Student: The target is a DUF3310 domain-containing protein from Amigovirus, or possibly one domain of it: MTENYSAGSTVRVKRFDPPKLNDTWGGVEGLVIEDGYKADINGHKVKVTVDPFGAGTRVGMTFILHNLELIEGTVIPDKPEVDEAVEHPAHYGGADNPYEVIKVIEAWGLGFVLGNVVKYVARAGKKPGNSEVQDLKKARDYINRRIEQLEKN

The starting minibinder is: SVSKKTRQKEIKKLKEMYKKIEKGEATKEDFKEFYEFLFEVGDRHWRNRMIAITAETAMDLAEYVLETGKVDEWTLVFIENLIELIKNA

Predicted starting complex, target first:
């Protein structure tokens, strides 16, 4: 039996087989934007608002239905209580810094490469049970890419 | 901000790679070139947070192909997401 998610349903993105995607998208919660889904050769696709930064900004993205799990169903109570409770605990990715790294990247005009350097440095060691080394290696890789860009010119 | 002409060129190239992958015709060299192209998209659109992170996700998926030889099911989905974000930029 295929589960069907109505607009307004709360979902969670399951873990991905490519493990790097889970750094950004695994466990992210969102709201289904449109009733039903569009089936095509790549599966049943669902439009979901997501906030991968935990910054309160939501953007519509397409996800494959089988990678979404339903948290709260088609009968949605009044939004104020659900929004308050769900948004704070479920979307919380940036609460440990009043100057969220995205705001710093924009304010400093860091661009893509240096912005990612700062992103991974700011995140290093803050993810439970992970991989401060992995974050530092990612930051190092972006630094190296910038150096290479400058040396080729 | 990124010009409409540049965004149209980006979308065209994303759609071309989408079709190669869908047909099973994308080579390892195609994915290397695609990775560098996505890097440039992210760099060009750095002020648009969702384009930047989606370009990075597509880069991770291209790298996954280069490392494993497997095209994950999410590859085409995130290419589509990137196209849509650029259209609406």
């Amino acid at each position: 039996m295929t589960e069907n998610y109505s607009a307004g349903s709360t979902v969670r993105v399951k873990r991905f087989d490519p493990p790097k995607l889970n750094d950004t998208w695994g466990g992210v919660e969102g709201l289904v934007i449109e009733d039903g889904y569009k089936a095509d050769i790549n599966g049943h696709k669902v439009k979901v608002t997501v906030d991968p930064f935990g910054a309160g900004t939501r953007v519509g993205m397409t996800f494959i239905l089988h990678n979404l799990e339903l948290i709260e169903g088609t009968v949605i109570p009044d939004k104020p209580e659900v929004d308050e409770a769900v948004e704070h605990p479920a979307h919380y990715g940036g609460a440990d810094n009043p100057y969220e790294v995205i705001k710093v990247i924009e304010a400093w005009g860091l661009g893509f490469v240096l912005g990612n350097v700062v992103k991974y440095v700011a995140r290093a060691g803050k993810k439970p049970g992970n991989s401060e080394v992995q974050d530092l290696k990612k930051a190092r890789d972006y630094i190296n890419r910038r150096i290479e860009q400058l040396e080729k010119n | 901000s990124v010009s409409k002409k540049t965004r149209q060129k980006e979308i065209k190239k994303l759609k071309e790679m989408y079709k190669k992958i869908e047909k099973g015709e994308a080579t390892k060299e195609d994915f290397k070139e695609f990775y560098e192209f996505l890097f440039e998209v992210g760099d060009r659109h750095w002020r648009n947070r969702m384009i930047a992170i989606t370009a990075e996700t597509a880069m991770d998926l291209a790298e996954y192909v280069l490392e494993t030889g497997k095209v994950d099911e999410w590859t085409l989905v995130f290419i589509e997401n990137l196209i849509e974000l650029i259209k609406n930029a």

Tutor: Every structure and binding outcome here is a computer prediction, not a measurement.

Student: The first design makes L76A in the binder's fourth helix, where Leu76 has no consistent contact with the target. What happens?

Tutor: Predicted affinity is about the same, so the starting sequence remains the parent. Ala76 only grazes target Asn42, and the leucine probably had little to contribute.

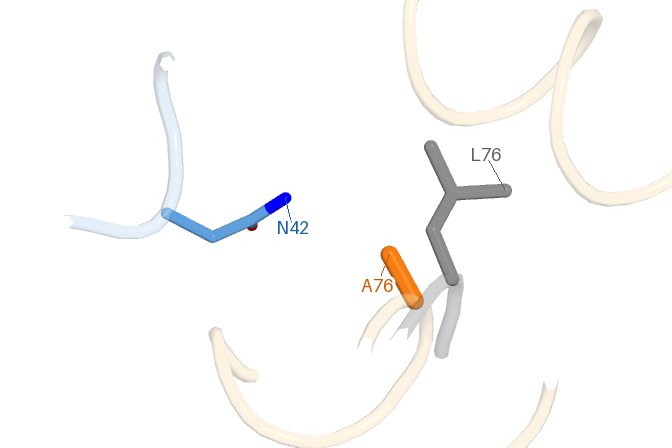
L76A beside target Asn42, with the old side chain gray, the new one orange and target residues blue. These views use one predicted model apiece and draw its polar contacts as dashes; the description keeps to bonds found in a majority of the models.

Student: What about R47F, D60K and E73D together? Loop residue Arg47 brushes target Glu106. Asp60, in helix 3, lies against target Lys20 and forms a salt bridge with Lys138. Glu73, in a loop, touches target Ile64 and hydrogen-bonds to His66.

Tutor: Predicted affinity falls. Phe47 finds no lasting partner, and Asp73 only skims the target. Lys60 contacts target Lys20 and Leu21 and pairs with Asp23 instead of Lys138. Reversing a charge among lysines, or shortening the reach to His66, could be costly, but the effects cannot be separated.

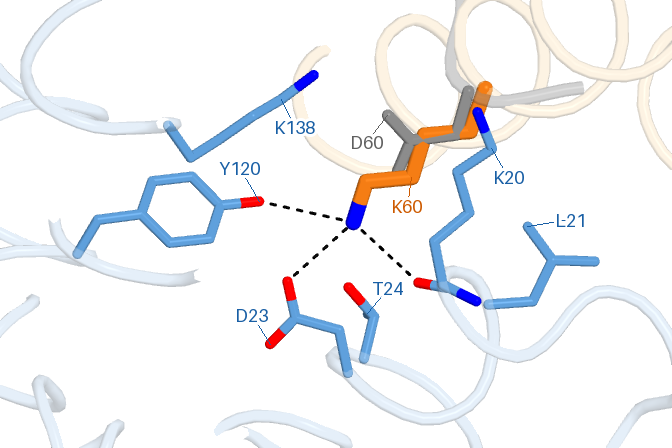
D60K among target Lys20, Asp23 and Lys138.

Student: And N81H? Asn81, in helix 4, rests on target Met61 and Thr62 and hydrogen-bonds to the Thr62 backbone.

Tutor: This is expected to be a much weaker binder. It has no reliable placement on the target, so its contacts are unknown. The ring may be too bulky for a site so close to the target's strand.

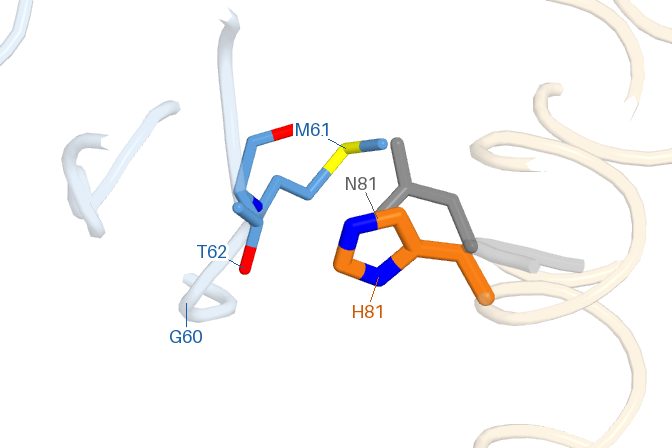
N81H near target Gly60, Met61 and Thr62.

Student: How does V77W fare? Val77, in the same helix, sits against target Ile64.

Tutor: Predicted affinity falls sharply, and the binding arrangement becomes too uncertain to interpret. Tryptophan plausibly needs more room than there is between helix and strand.

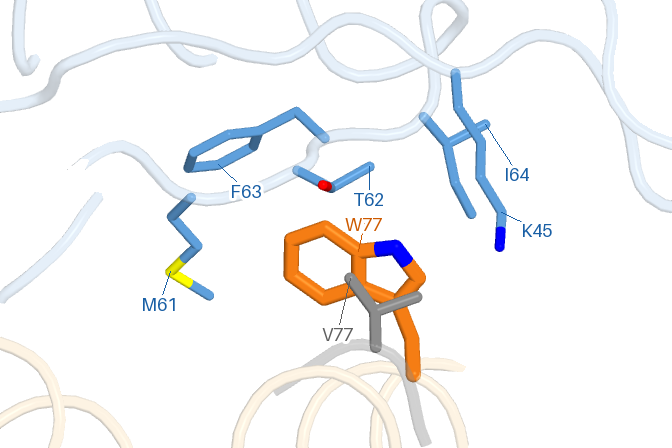
V77W near target Thr62, Phe63 and Ile64.

Student: Next is W46Q. Loop residue Trp46 covers target Ile105, Gly109, Gly111 and Phe112.

Tutor: Predicted affinity hardly moves, and the parent sequence stays. Gln46 still touches target Phe112 and adds a hydrogen bond to its backbone, which may offset the lost aromatic surface.

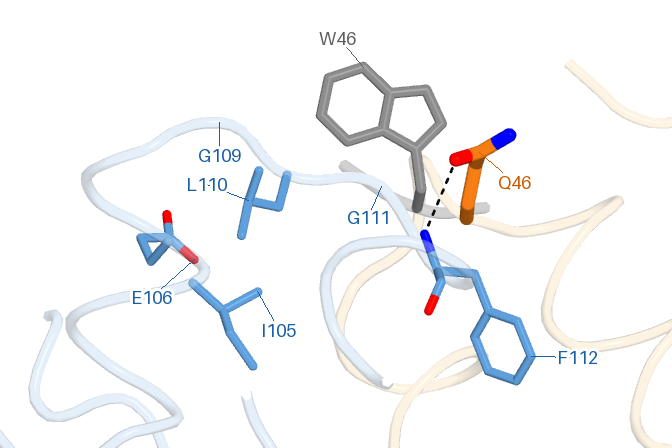
W46Q beside target Ile105, Gly109, Gly111 and Phe112.

Student: What does M50P do? Met50, early in helix 3, contacts target Pro52, Val59 and Met61.

Tutor: The design is expected to be a weaker binder. Pro50 meets target Phe53 and Val59, while binder Ile53 loses touch with target Thr24. Proline restricts the backbone and lacks an amide hydrogen, so it may distort this part of the helix.

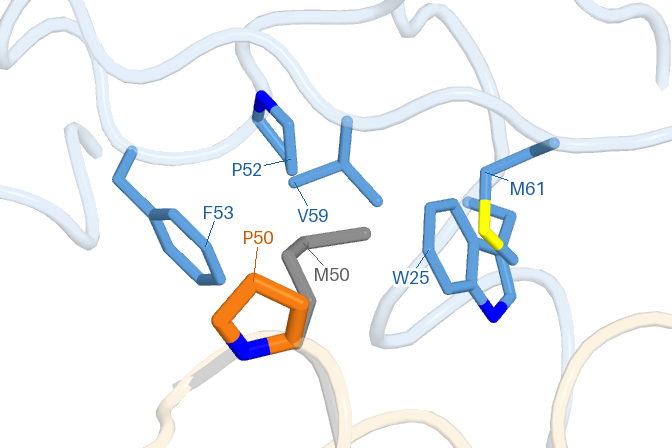
M50P near target Pro52, Phe53, Val59 and Met61.

Student: And W74N? Trp74, in helix 4, lies against target Phe16, Leu21, Phe63, Ile64 and Asn67.

Tutor: Predicted affinity rises, and this becomes the parent sequence. Asn74 keeps contact with target Phe16 and hydrogen-bonds to Asn67, although binder Glu67 loses its salt bridge to target Lys20. A small polar residue may sit more easily here than the large ring.

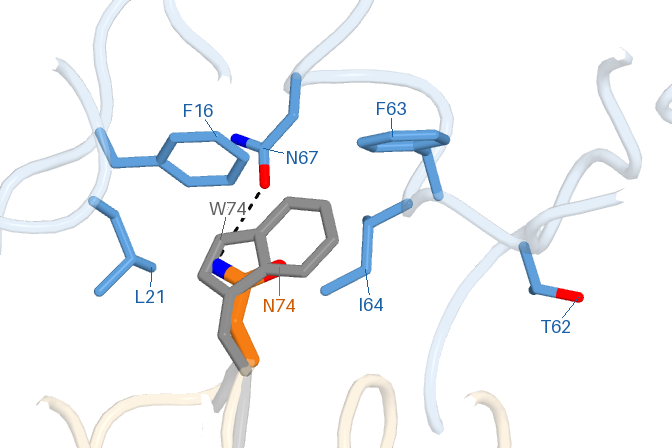
W74N among target Phe16, Leu21, Phe63, Ile64 and Asn67.

Student: On that parent, what about M59Q, F78L and E80I? Met59, in helix 3, touches target Phe112. In helix 4, Phe78 rests on target Trp25 and Met61, and Glu80 pairs with target Lys45.

Tutor: A much weaker binder is expected. None of the new side chains holds a contact, and binder Glu56 loses its salt bridge to target Lys119. Giving up hydrophobic and charged contacts together may explain it, but no single substitution can be blamed.

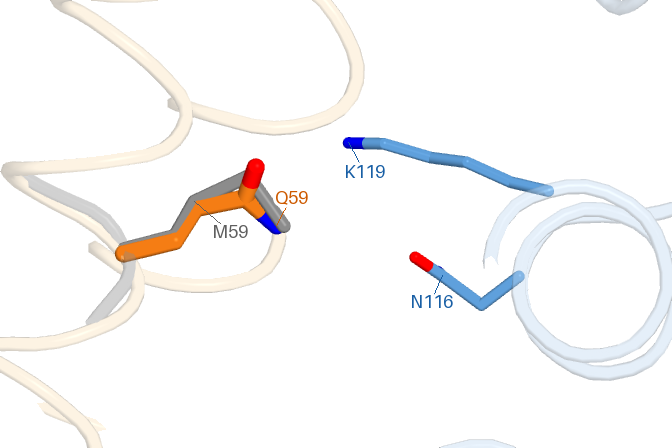
M59Q near target Asn116 and Lys119, with the old binder superimposed on the new pose.

Student: Then E36P? Glu36, in helix 2, forms a salt bridge with target Arg145.

Tutor: There is little change in predicted affinity, so Glu36 stays. Pro36 has no persistent contact, but binder Tyr35 hydrogen-bonds to target Arg145, perhaps compensating.

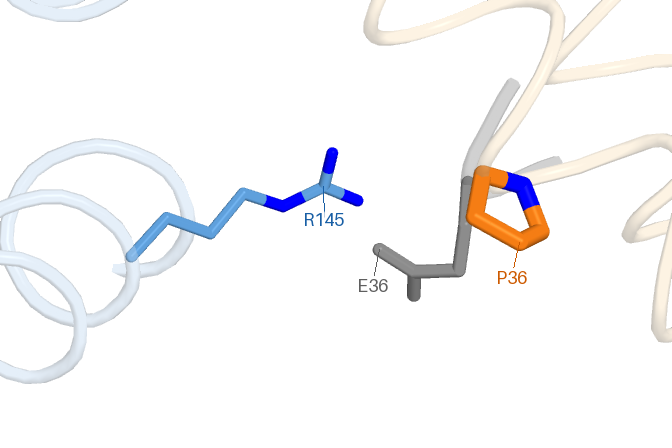
E36P beside target Arg145.

Student: Suppose we combine F39E, E73R and N74G. Phe39, in helix 2, nestles against target Phe112, Val113, Arg145 and Gln149. Glu73 contacts target Ile64 and His66, and Asn74 contacts target Phe16 and Asn67.

Tutor: Predicted affinity is roughly level, and the parent sequence is kept. The binder shifts position, Glu39 and Gly74 have no stable partners, and Arg73 leans on target His66. Binder Trp46 also leaves target Gly109 and Phe112, while binder Phe78 gains target Phe63. The contacts do not explain why so much loss is tolerated.

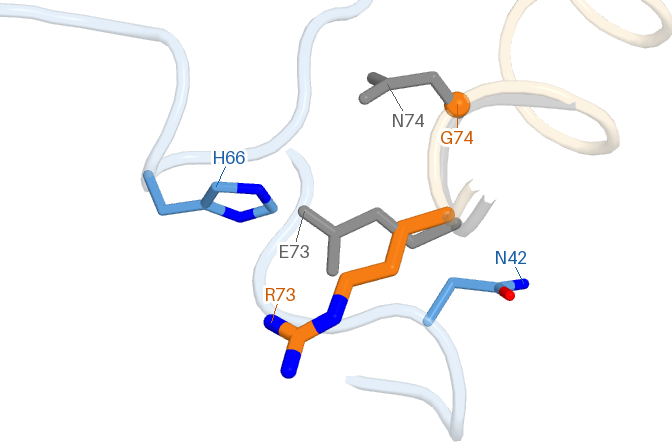
E73R and N74G near target Asn42 and His66, with the old binder superimposed on the new pose.

Student: What of N81D? Asn81 still touches target Met61 and bonds to the Thr62 backbone.

Tutor: It is expected to bind about as well, so Asn81 stays. Asp81 preserves those contacts and makes a further hydrogen bond to target Thr62. Aspartate is nearly the shape of asparagine, so the contrast with histidine suggests that size matters here.

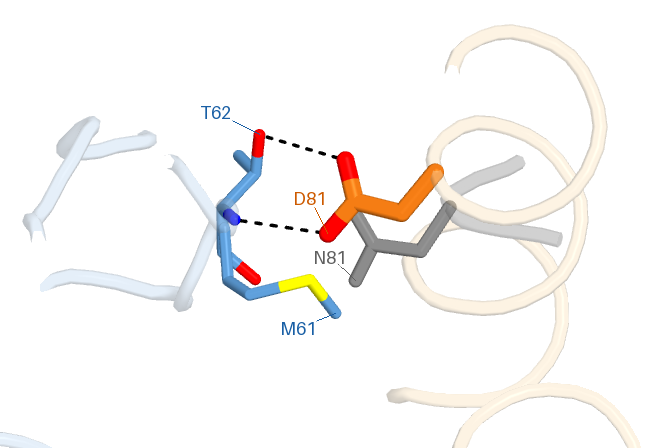
N81D beside target Met61 and Thr62.

Student: Now D43E, R49P and I53L. Asp43, in helix 2, grazes target Phe112, Val113 and Gln149. In helix 3, Arg49 touches target Phe53 and Ile102 and pairs with Glu106, while Ile53 sits among target Thr24, Trp25, Pro52 and Phe53.

Tutor: This is expected to be a stronger binder, and all three substitutions enter the parent sequence. The longer Glu43 lies on target Phe112 and hydrogen-bonds to Gln149. Pro49 keeps the hydrophobic contacts without the salt bridge, and Leu53 keeps the same neighbors as isoleucine. Glutamate's reach may help, as may proline at the very start of a helix, where it fits well, but neither is tested alone.

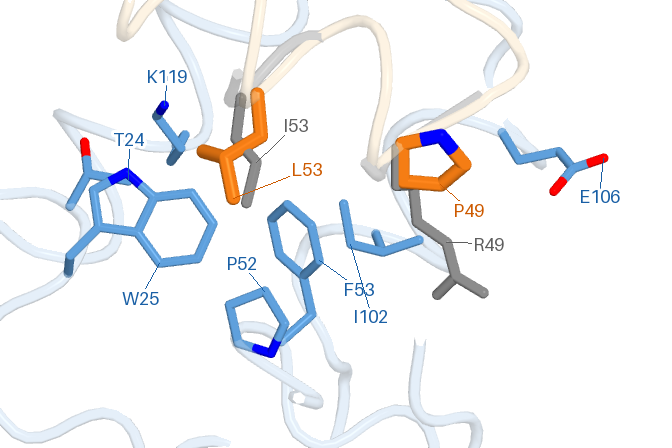
I53L and R49P near target Trp25, Phe53, Ile102 and Glu106.

Student: How about A52G? Ala52, in helix 3, sits against target Phe112.

Tutor: Predicted affinity falls. Gly52 scarcely reaches target Phe112, and binder Trp46 loses contact with that ring too. The methyl group probably supports this hydrophobic cluster, and glycine may also loosen the helix.

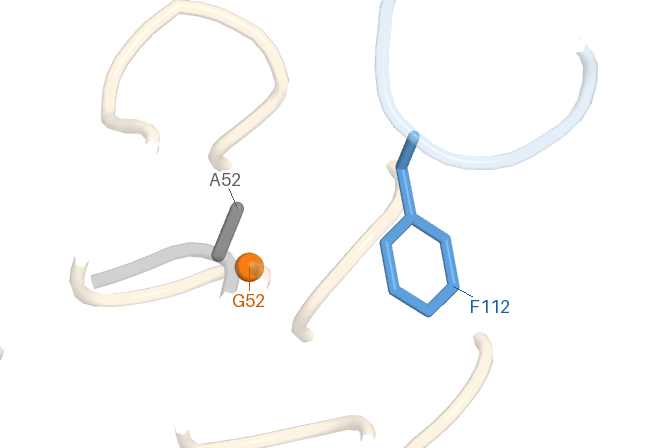
A52G beside target Phe112.

Student: And F78N? Phe78 now contacts target Trp25, Met61 and Phe63.

Tutor: Predicted affinity is essentially unchanged, and Phe78 is retained. Asn78 makes no regular contact, but binder Glu84 gains a salt bridge to target Lys47, which may compensate. The ring seems dispensable here, so its removal may not account for the earlier drop with M59Q, F78L and E80I.

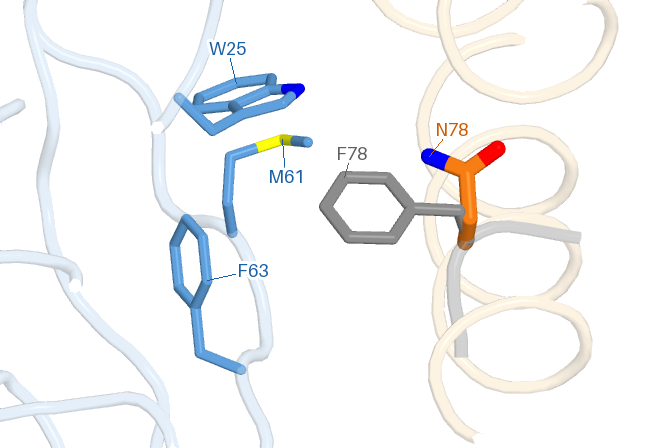
F78N near target Trp25, Met61 and Phe63.

Student: What happens with M50G? Met50 still lies against target Pro52, Val59 and Met61.

Tutor: Predicted affinity rises, making this the parent sequence. Gly50 only brushes target Val59, binder Pro49 moves from target Phe53 to Thr57, and binder Asn74 loses its hydrogen bond to target Asn67. The contacts offer no clear explanation, though glycine may let the helix start settle differently. The earlier cost of M50P therefore probably reflects proline itself more than the missing methionine.

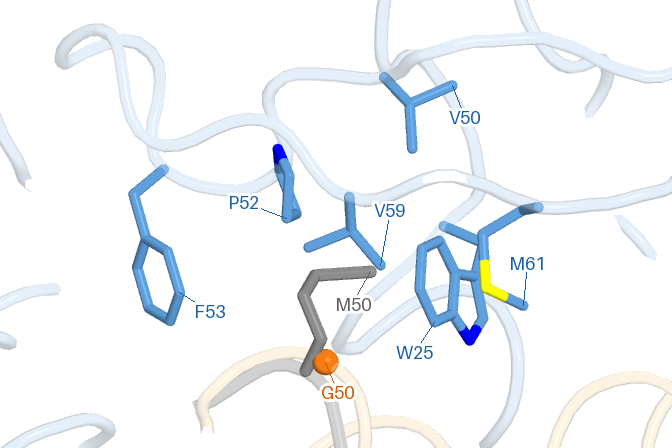
M50G near target Pro52, Phe53, Val59 and Met61.

Student: Which design is best overall?

Tutor: The one carrying D43E, R49P, M50G, I53L and W74N. It has a confidently modelled interface and is expected to be a much stronger binder than the starting sequence: SVSKKTRQKEIKKLKEMYKKIEKGEATKEDFKEFYEFLFEVGERHWRNPGIALTAETAMDLAEYVLETGKVDENTLVFIENLIELIKNA

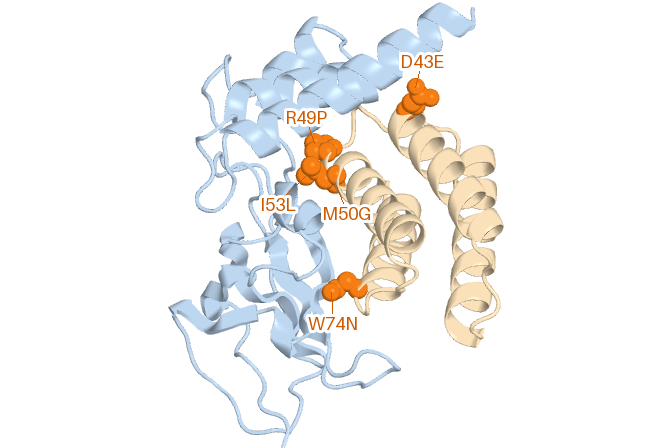
The final complex, with the target pale blue, the binder pale orange and the changed side chains as orange spheres.

Student: So what does this target want from a binder?

Tutor: The predictions favor a hydrophobic cluster around target Phe112, supplied by binder Phe39, Trp46, Ala52 and Met59, with Glu43 reaching target Gln149. Alanine does better than glycine at 52, while 46 also accepts glutamine, and Phe39 can be lost in a shifted arrangement.

Along helix 3, an aliphatic residue at 53 fits against target Trp25, Pro52 and Phe53. Acidic residues at 56, 60 and 63 face target Lys119, Lys138 and Lys20, and Glu56 also hydrogen-bonds to target Tyr120 and Tyr142. None of these positions is tested alone.

Elsewhere, the predictions favor compact side chains: glycine at 50 following proline at 49, asparagine at 74, valine at 77 against target Ile64, and asparagine or aspartate at 81 to bond with the backbone of target Thr62. They disfavor bulky rings at 77 and 81, proline at 50, and replacing the contacts at 59, 78 and 80 all at once.